# Editing a nanobody against a Thripinae MD-2-related protein

The target is an MD-2-related lipid-recognition domain-containing protein from Thripinae.

Target sequence: MTAFRFHSIALCVVLACVTYRCSAENATAATPFLSCAEKKDPISVRVGGCTSLPCQLPKGQTASMEVDFEVDQDVEQLDAVVTAYALGVVIDYPLDQKNACFSLTNAECPLDKYEEVTYRLALPVAKTYPSISLAVEIALKDKNKRSMMCYKLNLEVVDAA

Starting nanobody, numbered sequentially along the chain: EVQLVESGGGLVQAGGSLRLFCAASGFTVSSYYMAWLRQAPGKRREWVALIKTDGTLRYADSVKDRFTISRDNAKNTVSLQMNSLKPEDTAIYFCARRSDGRYDLWGQGTQVTVSS

Predicted starting complex, target first:
């Protein structure tokens, strides 16, 4: 193999990256997340406006997110459980729609093993919330409280602009 | 023409029973997952019973042990036997075909009303 062929291949890759203007193609880019210990990770997490942790959540707005996961056994219903860790306390965060079956964008309950499913969650951020850093754990649980999927995010509640 | 037609809905007293029927035309019911769903006033449509191609039966917790889904391959029909009916079972009941994880064919629905 000649050095010129190798240099030409490397140059083409670099030029393709430079000319791509990647910002538009990454509008739906994944959000980094933290694993829950000994629980199944999602395939992808996408929090609106968040490409690095901590995600900034402006007061008075709704934080939206989508999560892709693979179903690992047949399940009749999944319930969403959000746990907030803030200021040394653990809070079960109330959801308007706890039944996750109503928040799937590409599937219907009951779910079959091996389905790849997208869950959509909207979390209102009240204007009265304190401006603090917190962590949240988001899980989808079956009727036996086993987590089908679990992930964590570091969040920062910020003042609206 | 591919279609589903439900029948058997009506008014029944709490504690009573009712049997719904779903006749399929244009396809074979045993080749698809078949389901019953219901929509109560002001509520979202929810599944209540499903039969897989291999005969496996699935039920929502709210109806388990009270409702029975069955399939008659000779008549190309799916049925829902509903026992021990409660007022909260009042809804429009739909028969649906499921393919690739989504319901892709629906009947017109049949009203079930359970009076107290």
């Amino acid at each position: 193999m000649t050095a010129f062929r190798f240099h030409s291949i490397a140059l083409c890759v670099v030029l393709a990256c430079v000319t791509y203007r990647c910002s538009a193609e990454n509008a739906t880019a994944a959000t980094p997340f933290l694993s829950c210990a000994e629980k199944k990770d999602p395939i992808s997490v996408r929090v609106g406006g968040c490409t690095s942790l901590p995600c900034q959540l402006p007061k008075g707005q709704t934080a939206s997110m989508e999560v892709d996961f693979e179903v690992d056994q047949d399940v009749e219903q999944l319930d969403a459980v959000v746990t907030a860790y803030a200021l040394g306390v653990v809070i079960d965060y109330p959801l308007d729609q706890k039944n996750a079956c109503f928040s799937l964008t590409n599937a219907e309950c009951p779910l079959d093993k091996y389905e790849e499913v997208t869950y959509r969650l909207a979390l209102p951020v009240a204007k009265t919330y304190p401006s603090i850093s917190l962590a949240v754990e988001i899980a989808l649980k079956d009727k036996n409280k086993r987590s089908m999927m679990c992930y964590k995010l570091n969040l920062e509640v910020v003042d609206a602009a | 023409e591919v279609q589903l037609v439900e029948s058997g809905g009506g008014l029944v007293q709490a504690g009573g029973s009712l049997r719904l029927f779903c006749a399929a035309s244009g396809f074979t019911v045993s080749s698809y997952y078949m389901a019953w769903l219901r929509q109560a006033p002001g509520k979202r449509r929810e599944w209540v019973a499903l039969i897989k191609t291999d005969g496996t039966l699935r039920y929502a917790d709210s109806v388990k042990d009270r409702f029975t889904i069955s399939r008659d391959n000779a008549k190309n029909t799916v049925s829902l036997q509903m026992n021990s009916l409660k007022p909260e079972d009042t809804a429009i009941y739909f028969c649906a075909r499921r393919s690739d994880g989504r319901y892709d064919l629906w009947g017109q629905g049949t009203q079930v009303t359970v009076s107290s």

Every structure and binding outcome here is a computer prediction, not a measurement.

## Mutant 1

How does changing the nanobody's tyrosine 103 to aspartate compare with the incumbent, the best design so far?

Prediction: It falls far short, and the starting design stays.

Tyr103, in CDR3, rests against the target's Glu108 and hydrogen bonds to the backbone of Cys109. The mutant has no reliable binding pose. Aspartate removes a broad ring and would put a negative charge near a glutamate, both plausible costs.

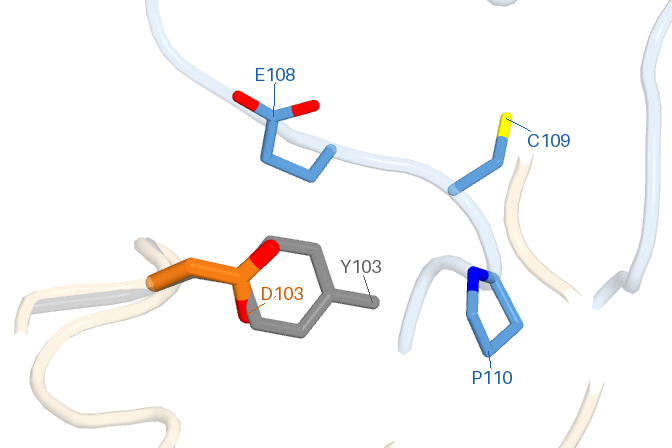
Tyrosine 103 to aspartate, overlaid on the earlier pose, with the old side chain gray, the new one orange and target Glu108, Cys109 and Pro110 blue. Throughout, dashed lines are the polar contacts of just the one model drawn; the text counts only contacts that most of the models share.

## Mutant 2

Is binding gained or reduced with tyrosine 59 to tryptophan plus arginine 102 to leucine?

Prediction: Gained, and this mutant becomes the incumbent.

In CDR2, either ring at position 59 only grazes the target's Glu76. In CDR3, Arg102 lies against target Asn106, whereas Leu102 also covers Ala107 and Glu108. That wider packing is a plausible source of the gain, but neither edit is tested alone.

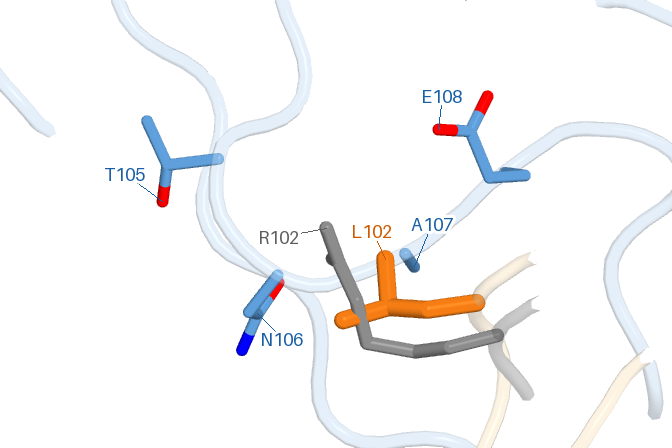
Arginine 102 to leucine, beside target Thr105, Asn106, Ala107 and Glu108.

## Mutant 3

Which way does arginine 98 to lysine shift affinity?

Prediction: Upward; affinity likely rises, and Lys98 is carried forward.

Arg98, in CDR3, hydrogen bonds to the target backbone at Glu108 and Pro110 and forms a salt bridge with Glu115. Lysine keeps the backbone bonds but gives up the bridge, while the nanobody's Tyr103 gains a backbone hydrogen bond to Glu108. The slimmer side chain may let CDR3 settle more snugly against this target loop.

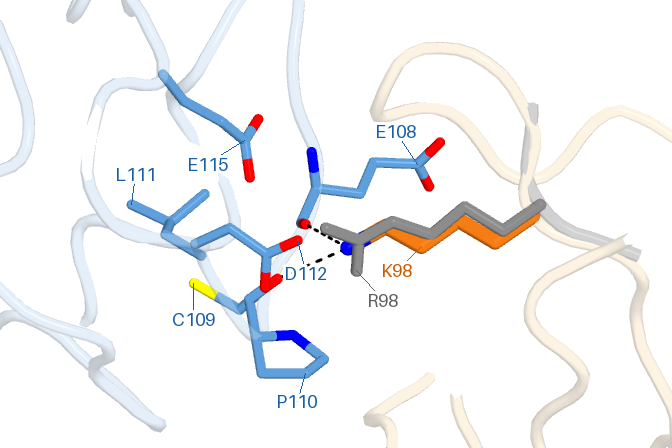
Arginine 98 to lysine, with target Glu108 through Asp112 and Glu115.

## Mutant 4

What's the likely effect of tyrosine 33 to phenylalanine plus tyrosine 103 to asparagine?

Prediction: Likely a large loss in binding, so the incumbent stands.

No dependable pose emerges. Phenylalanine lacks the hydroxyl that Tyr33, in CDR1, offers to the target's Asp112, and asparagine lacks the ring that Tyr103 lays against Glu108. This mutant cannot separate the two costs.

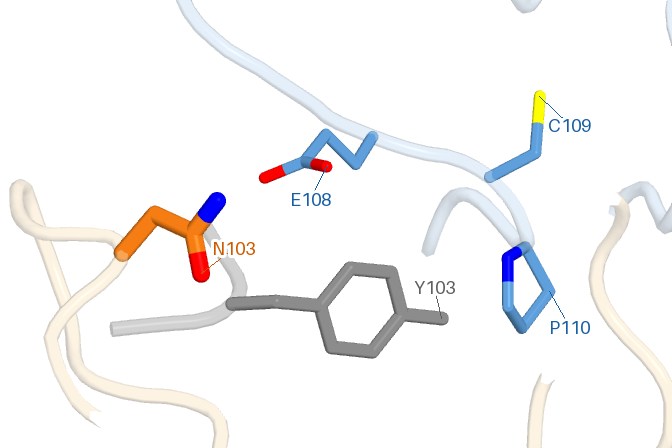
Tyrosine 103 to asparagine, overlaid on the earlier pose near target Glu108, Cys109 and Pro110.

## Mutant 5

How does glycine 101 to arginine compare with the incumbent in affinity?

Prediction: It falls well short and is set aside.

Gly101, in CDR3, makes a backbone-to-backbone hydrogen bond with the target's Glu108. With arginine, the complex has no convincing pose. Glycine allows unusual backbone shapes, so replacing it may unsettle this version of the loop, though no contacts are available to confirm that.

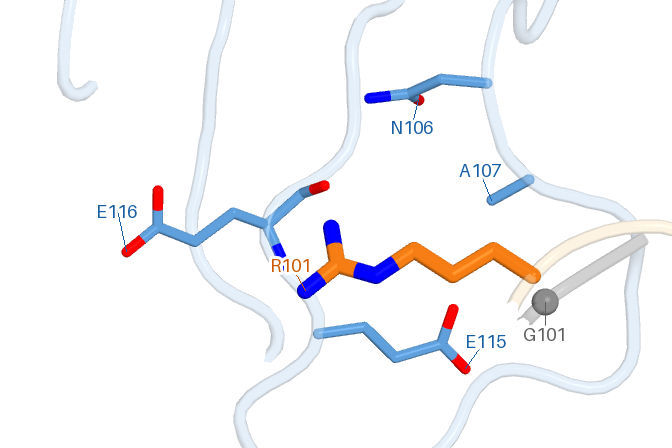
Glycine 101 to arginine, overlaid on the earlier pose near target Asn106, Ala107, Glu115 and Glu116.

## Mutant 6

Is binding gained or reduced with arginine 58 to leucine plus tyrosine 103 to proline?

Prediction: Sharply reduced, and neither edit is kept.

Arg58, in CDR2, forms salt bridges with the target's Asp74, Glu76 and Asp112, hydrogen bonds to the Val75 backbone and leans on Asp74 and Pro110. Leucine cannot supply those polar bonds. Proline at 103 removes both the aromatic ring and the backbone NH. Either change could explain why no trustworthy pose is found.

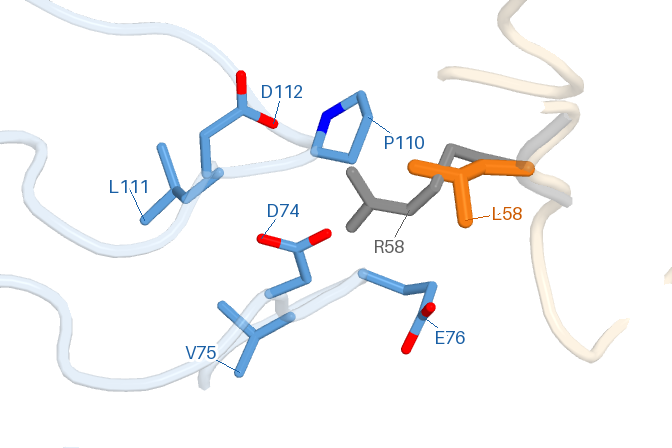
Arginine 58 to leucine, overlaid on the earlier pose among target Asp74 through Glu76 and Pro110 through Asp112.

## Mutant 7

In which direction do leucine 50 to isoleucine and tyrosine 103 to valine together move affinity?

Prediction: Steeply downward, leaving the incumbent in place.

Leu50, in CDR2, makes a hydrophobic contact with the target's Pro110. Isoleucine is similar in size but branches closer to the backbone, and valine is probably too short to stand in for Tyr103 along Glu108. The pose is unreliable, and the isoleucine's share of the loss is unknown.

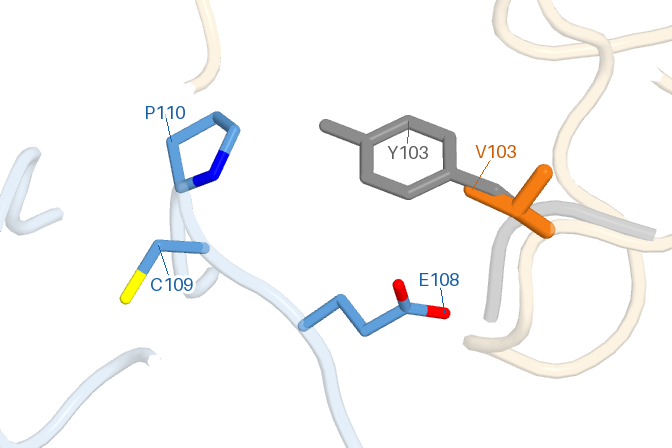
Tyrosine 103 to valine, overlaid on the earlier pose near target Glu108, Cys109 and Pro110.

## Mutant 8

What's the likely effect of lysine 52 to tyrosine?

Prediction: Likely a loss in binding, so lysine stays.

Lys52, in CDR2, forms salt bridges with the target's Asp74 and Asp112. Tyrosine touches and hydrogen bonds to Asp112, but offers no charge. The nanobody's Asp61 gains a backbone hydrogen bond to target Glu76, yet Tyr33 loses its bond to Asp112, Trp47 its bond to the Glu76 backbone, and Leu50 its contact with Pro110. This acidic patch appears to prefer a cation to a bulky neutral ring.

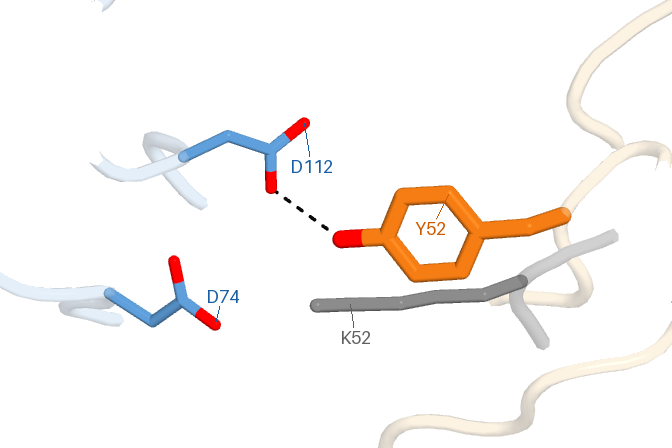
Lysine 52 to tyrosine, beside target Asp74 and Asp112.

## Mutant 9

How does tyrosine 33 to phenylalanine, on its own, compare with the incumbent?

Prediction: It binds far less well and is dropped.

Only a hydroxyl is removed, yet no credible pose remains. That points to the hydrogen bond from Tyr33 to the target's Asp112 as an anchor. It also means this edit could have accounted for the loss in mutant 4 by itself.

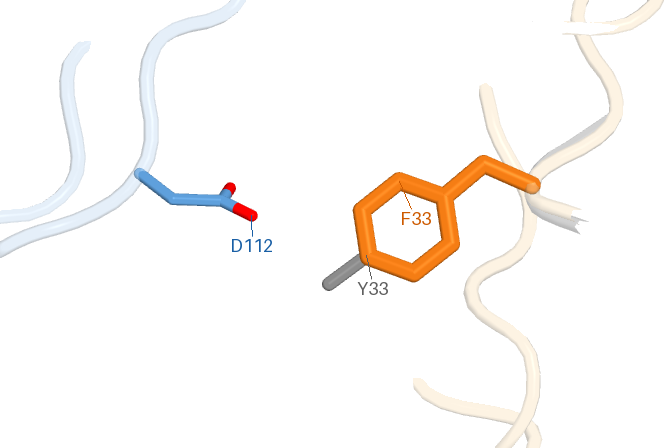
Tyrosine 33 to phenylalanine, overlaid on the earlier pose beside target Asp112.

## Mutant 10

Is binding gained or reduced with leucine 102 to valine?

Prediction: Greatly reduced; the incumbent keeps its leucine.

Leu102 stretches along the target's Asn106, Ala107 and Glu108, while the valine mutant finds no secure pose. Both leucine and the original arginine support a pose, so hydrophobicity alone is an unlikely explanation. Valine may lack the reach, or its early branch may constrain the CDR3 backbone.

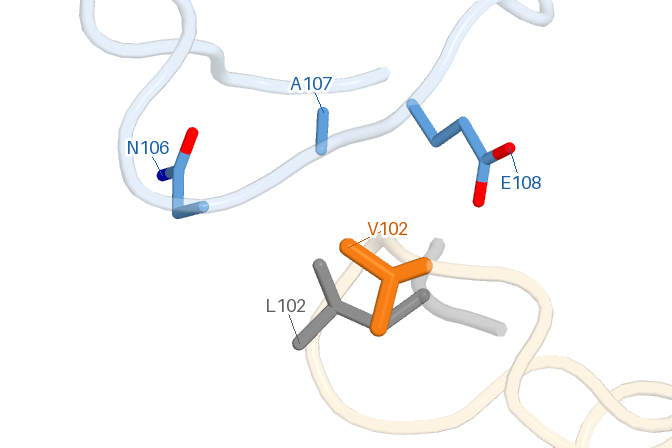
Leucine 102 to valine, with target Asn106, Ala107 and Glu108.

## Mutant 11

Which way does tyrosine 103 to phenylalanine shift affinity?

Prediction: Neither way; affinity is likely about the same, and tyrosine is retained.

Phe103 still lies against the target's Glu108 and keeps the backbone hydrogen bond to it. Only the bond to the Cys109 backbone disappears. The ring seems to be what counts here, in contrast to position 33, where the same swap is very costly.

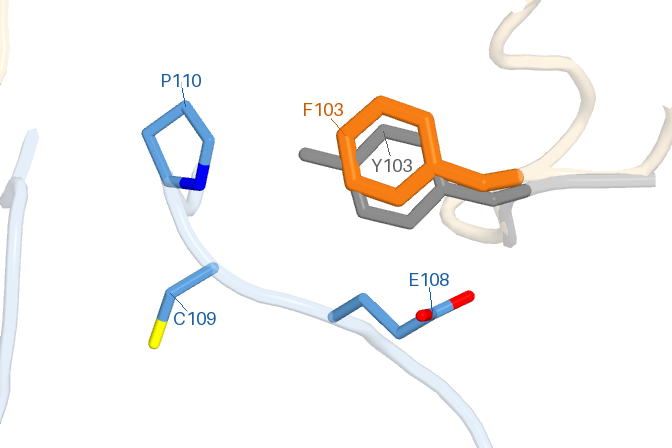
Tyrosine 103 to phenylalanine, with target Glu108, Cys109 and Pro110.

## Mutant 12

What's the likely effect of aspartate 100 to arginine?

Prediction: Likely a gain in binding, making this the new incumbent.

Neither side chain at this CDR3 position holds a lasting contact with the target. The one addition is that the nanobody's Tyr33 now presses against target Asp112. Reversing the charge may suit the acidic surface from a distance, or may reshape the loop, but the contacts do not settle the cause.

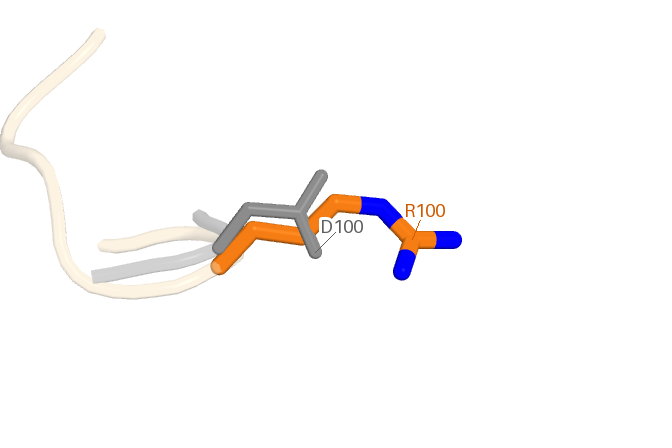
Aspartate 100 to arginine, with no target residue near enough to draw.

## Mutant 13

How does serine 99 to aspartate compare with the incumbent in affinity?

Prediction: It falls far short and is not kept.

Position 99, in CDR3, has no stable target contact before or after. Elsewhere, Tyr33 stops pressing on the target's Asp112, and framework Trp47 loses its hold on Cys109 and the Glu76 backbone. The nanobody's Asp61 gains a backbone hydrogen bond to Glu76 but also brings two negative charges close together. The cost looks indirect, perhaps a shift in how the nanobody sits.

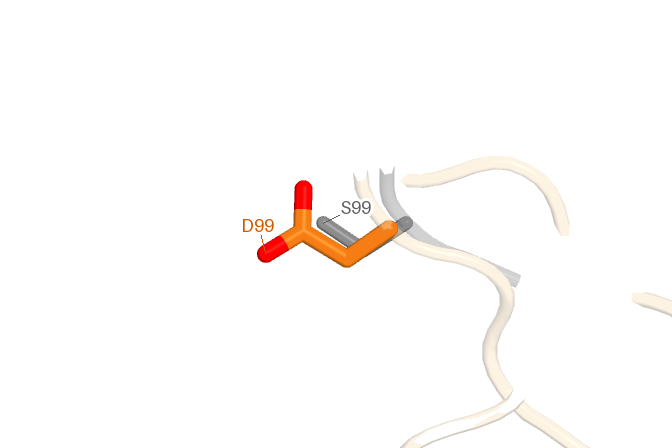
Serine 99 to aspartate, with no target residue within drawing range.

## Mutant 14

Is binding gained or reduced with serine 31 to aspartate plus glycine 101 to arginine?

Prediction: Heavily reduced, so the incumbent stands.

Position 31, in CDR1, makes no lasting contact either way. Arg101 keeps the backbone bond to the target's Glu108, touches Ala107 and Glu116, hydrogen bonds to the Glu116 backbone and forms a salt bridge with Glu115. Meanwhile, the nanobody's Trp47 lets go of Cys109 and the Glu76 backbone, and Tyr103 loses its backbone bond to Glu108. The new contacts seem not to repay those losses, though neither edit can be singled out.

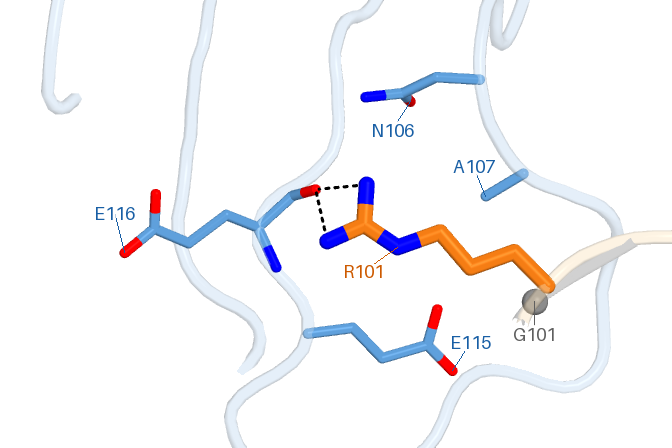
Glycine 101 to arginine, with target Asn106, Ala107, Glu115 and Glu116.

## Mutant 15

In which direction do serine 99 to aspartate and glycine 101 to arginine together move affinity?

Prediction: Neither direction; affinity is roughly unchanged, and the incumbent stays.

Asp99 again has no stable target contact. Arg101 preserves the backbone bond to the target's Glu108, adds a hydrogen bond to the Asn106 backbone and rests on Ala107 and Glu115, with no losses elsewhere. Each edit is very costly alone, although the lone arginine edit predates Arg100. Their effects appear to depend on their neighbours, perhaps through charge balance or loop shape.

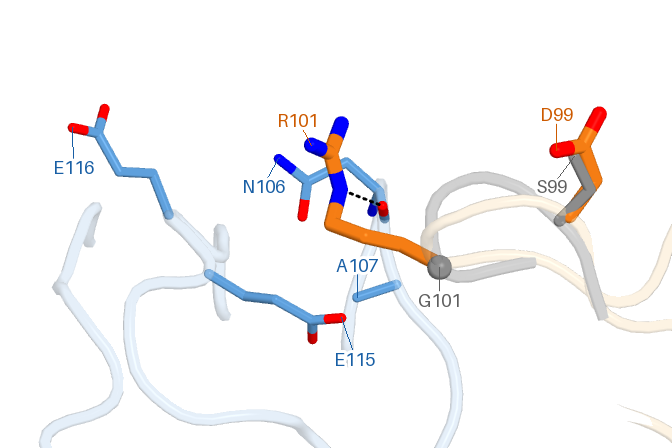
Serine 99 to aspartate and glycine 101 to arginine, with target Asn106, Ala107, Glu115 and Glu116.

## Mutant 16

What's the likely effect of threonine 53 to aspartate plus glycine 101 to arginine?

Prediction: Likely no real change, and the edits are not adopted.

Neither residue at position 53, in CDR2, steadily engages the target, and Arg101 makes the same contacts as in mutant 15. Arginine can evidently fit, but it brings no predicted gain. Because mutant 14 also pairs it with an aspartate, net charge alone cannot explain when it is tolerated.

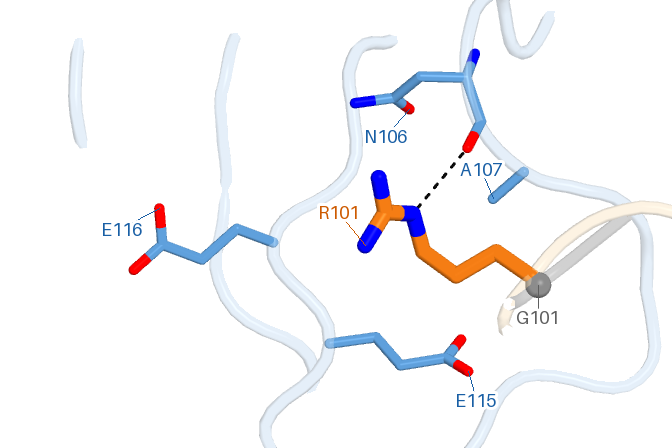
Glycine 101 to arginine, beside target Asn106, Ala107, Glu115 and Glu116.

## What the predictions favor

The best design is mutant 12, which carries tyrosine 59 to tryptophan, arginine 98 to lysine, aspartate 100 to arginine and arginine 102 to leucine. It is predicted to bind far better than the start, with a confidently modelled interface.

Final sequence: EVQLVESGGGLVQAGGSLRLFCAASGFTVSSYYMAWLRQAPGKRREWVALIKTDGTLRWADSVKDRFTISRDNAKNTVSLQMNSLKPEDTAIYFCARKSRGLYDLWGQGTQVTVSS

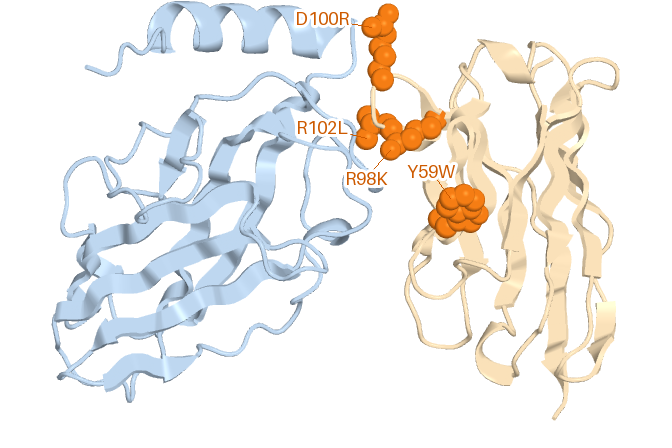
The whole final complex, with the target pale blue, the nanobody pale orange and side chains that differ from the start as orange spheres.

At the target's acidic cluster of Asp74, Glu76 and Asp112, the predictions favor positive charges and hydrogen bond donors: the nanobody's Lys52, the hydroxyl of Tyr33 and probably Arg58, which is never edited alone. Trp47 and Leu50 cover the target's Pro110. Framework Arg44 and Asp61 meet target Phe102 and Lys143, though their importance is untested.

Along the target loop from Asn106 to Pro110, the predictions favor backbone hydrogen bonds and close packing from CDR3. That means lysine at nanobody position 98, leucine at 102 and an aromatic ring at 103, with glycine the dependable choice at 101. Arginine is preferred to aspartate at 100, even without a direct contact.

The changes to avoid in the nanobody are removing the hydroxyl at 33, trading the charge at 52 for a neutral ring, shortening 102 to valine and giving up the ring at 103. Aspartate at 99 and arginine at 101 are risky, tolerated only in certain combinations. A salt bridge to the target's Glu115 appears unnecessary, since the best design does without one.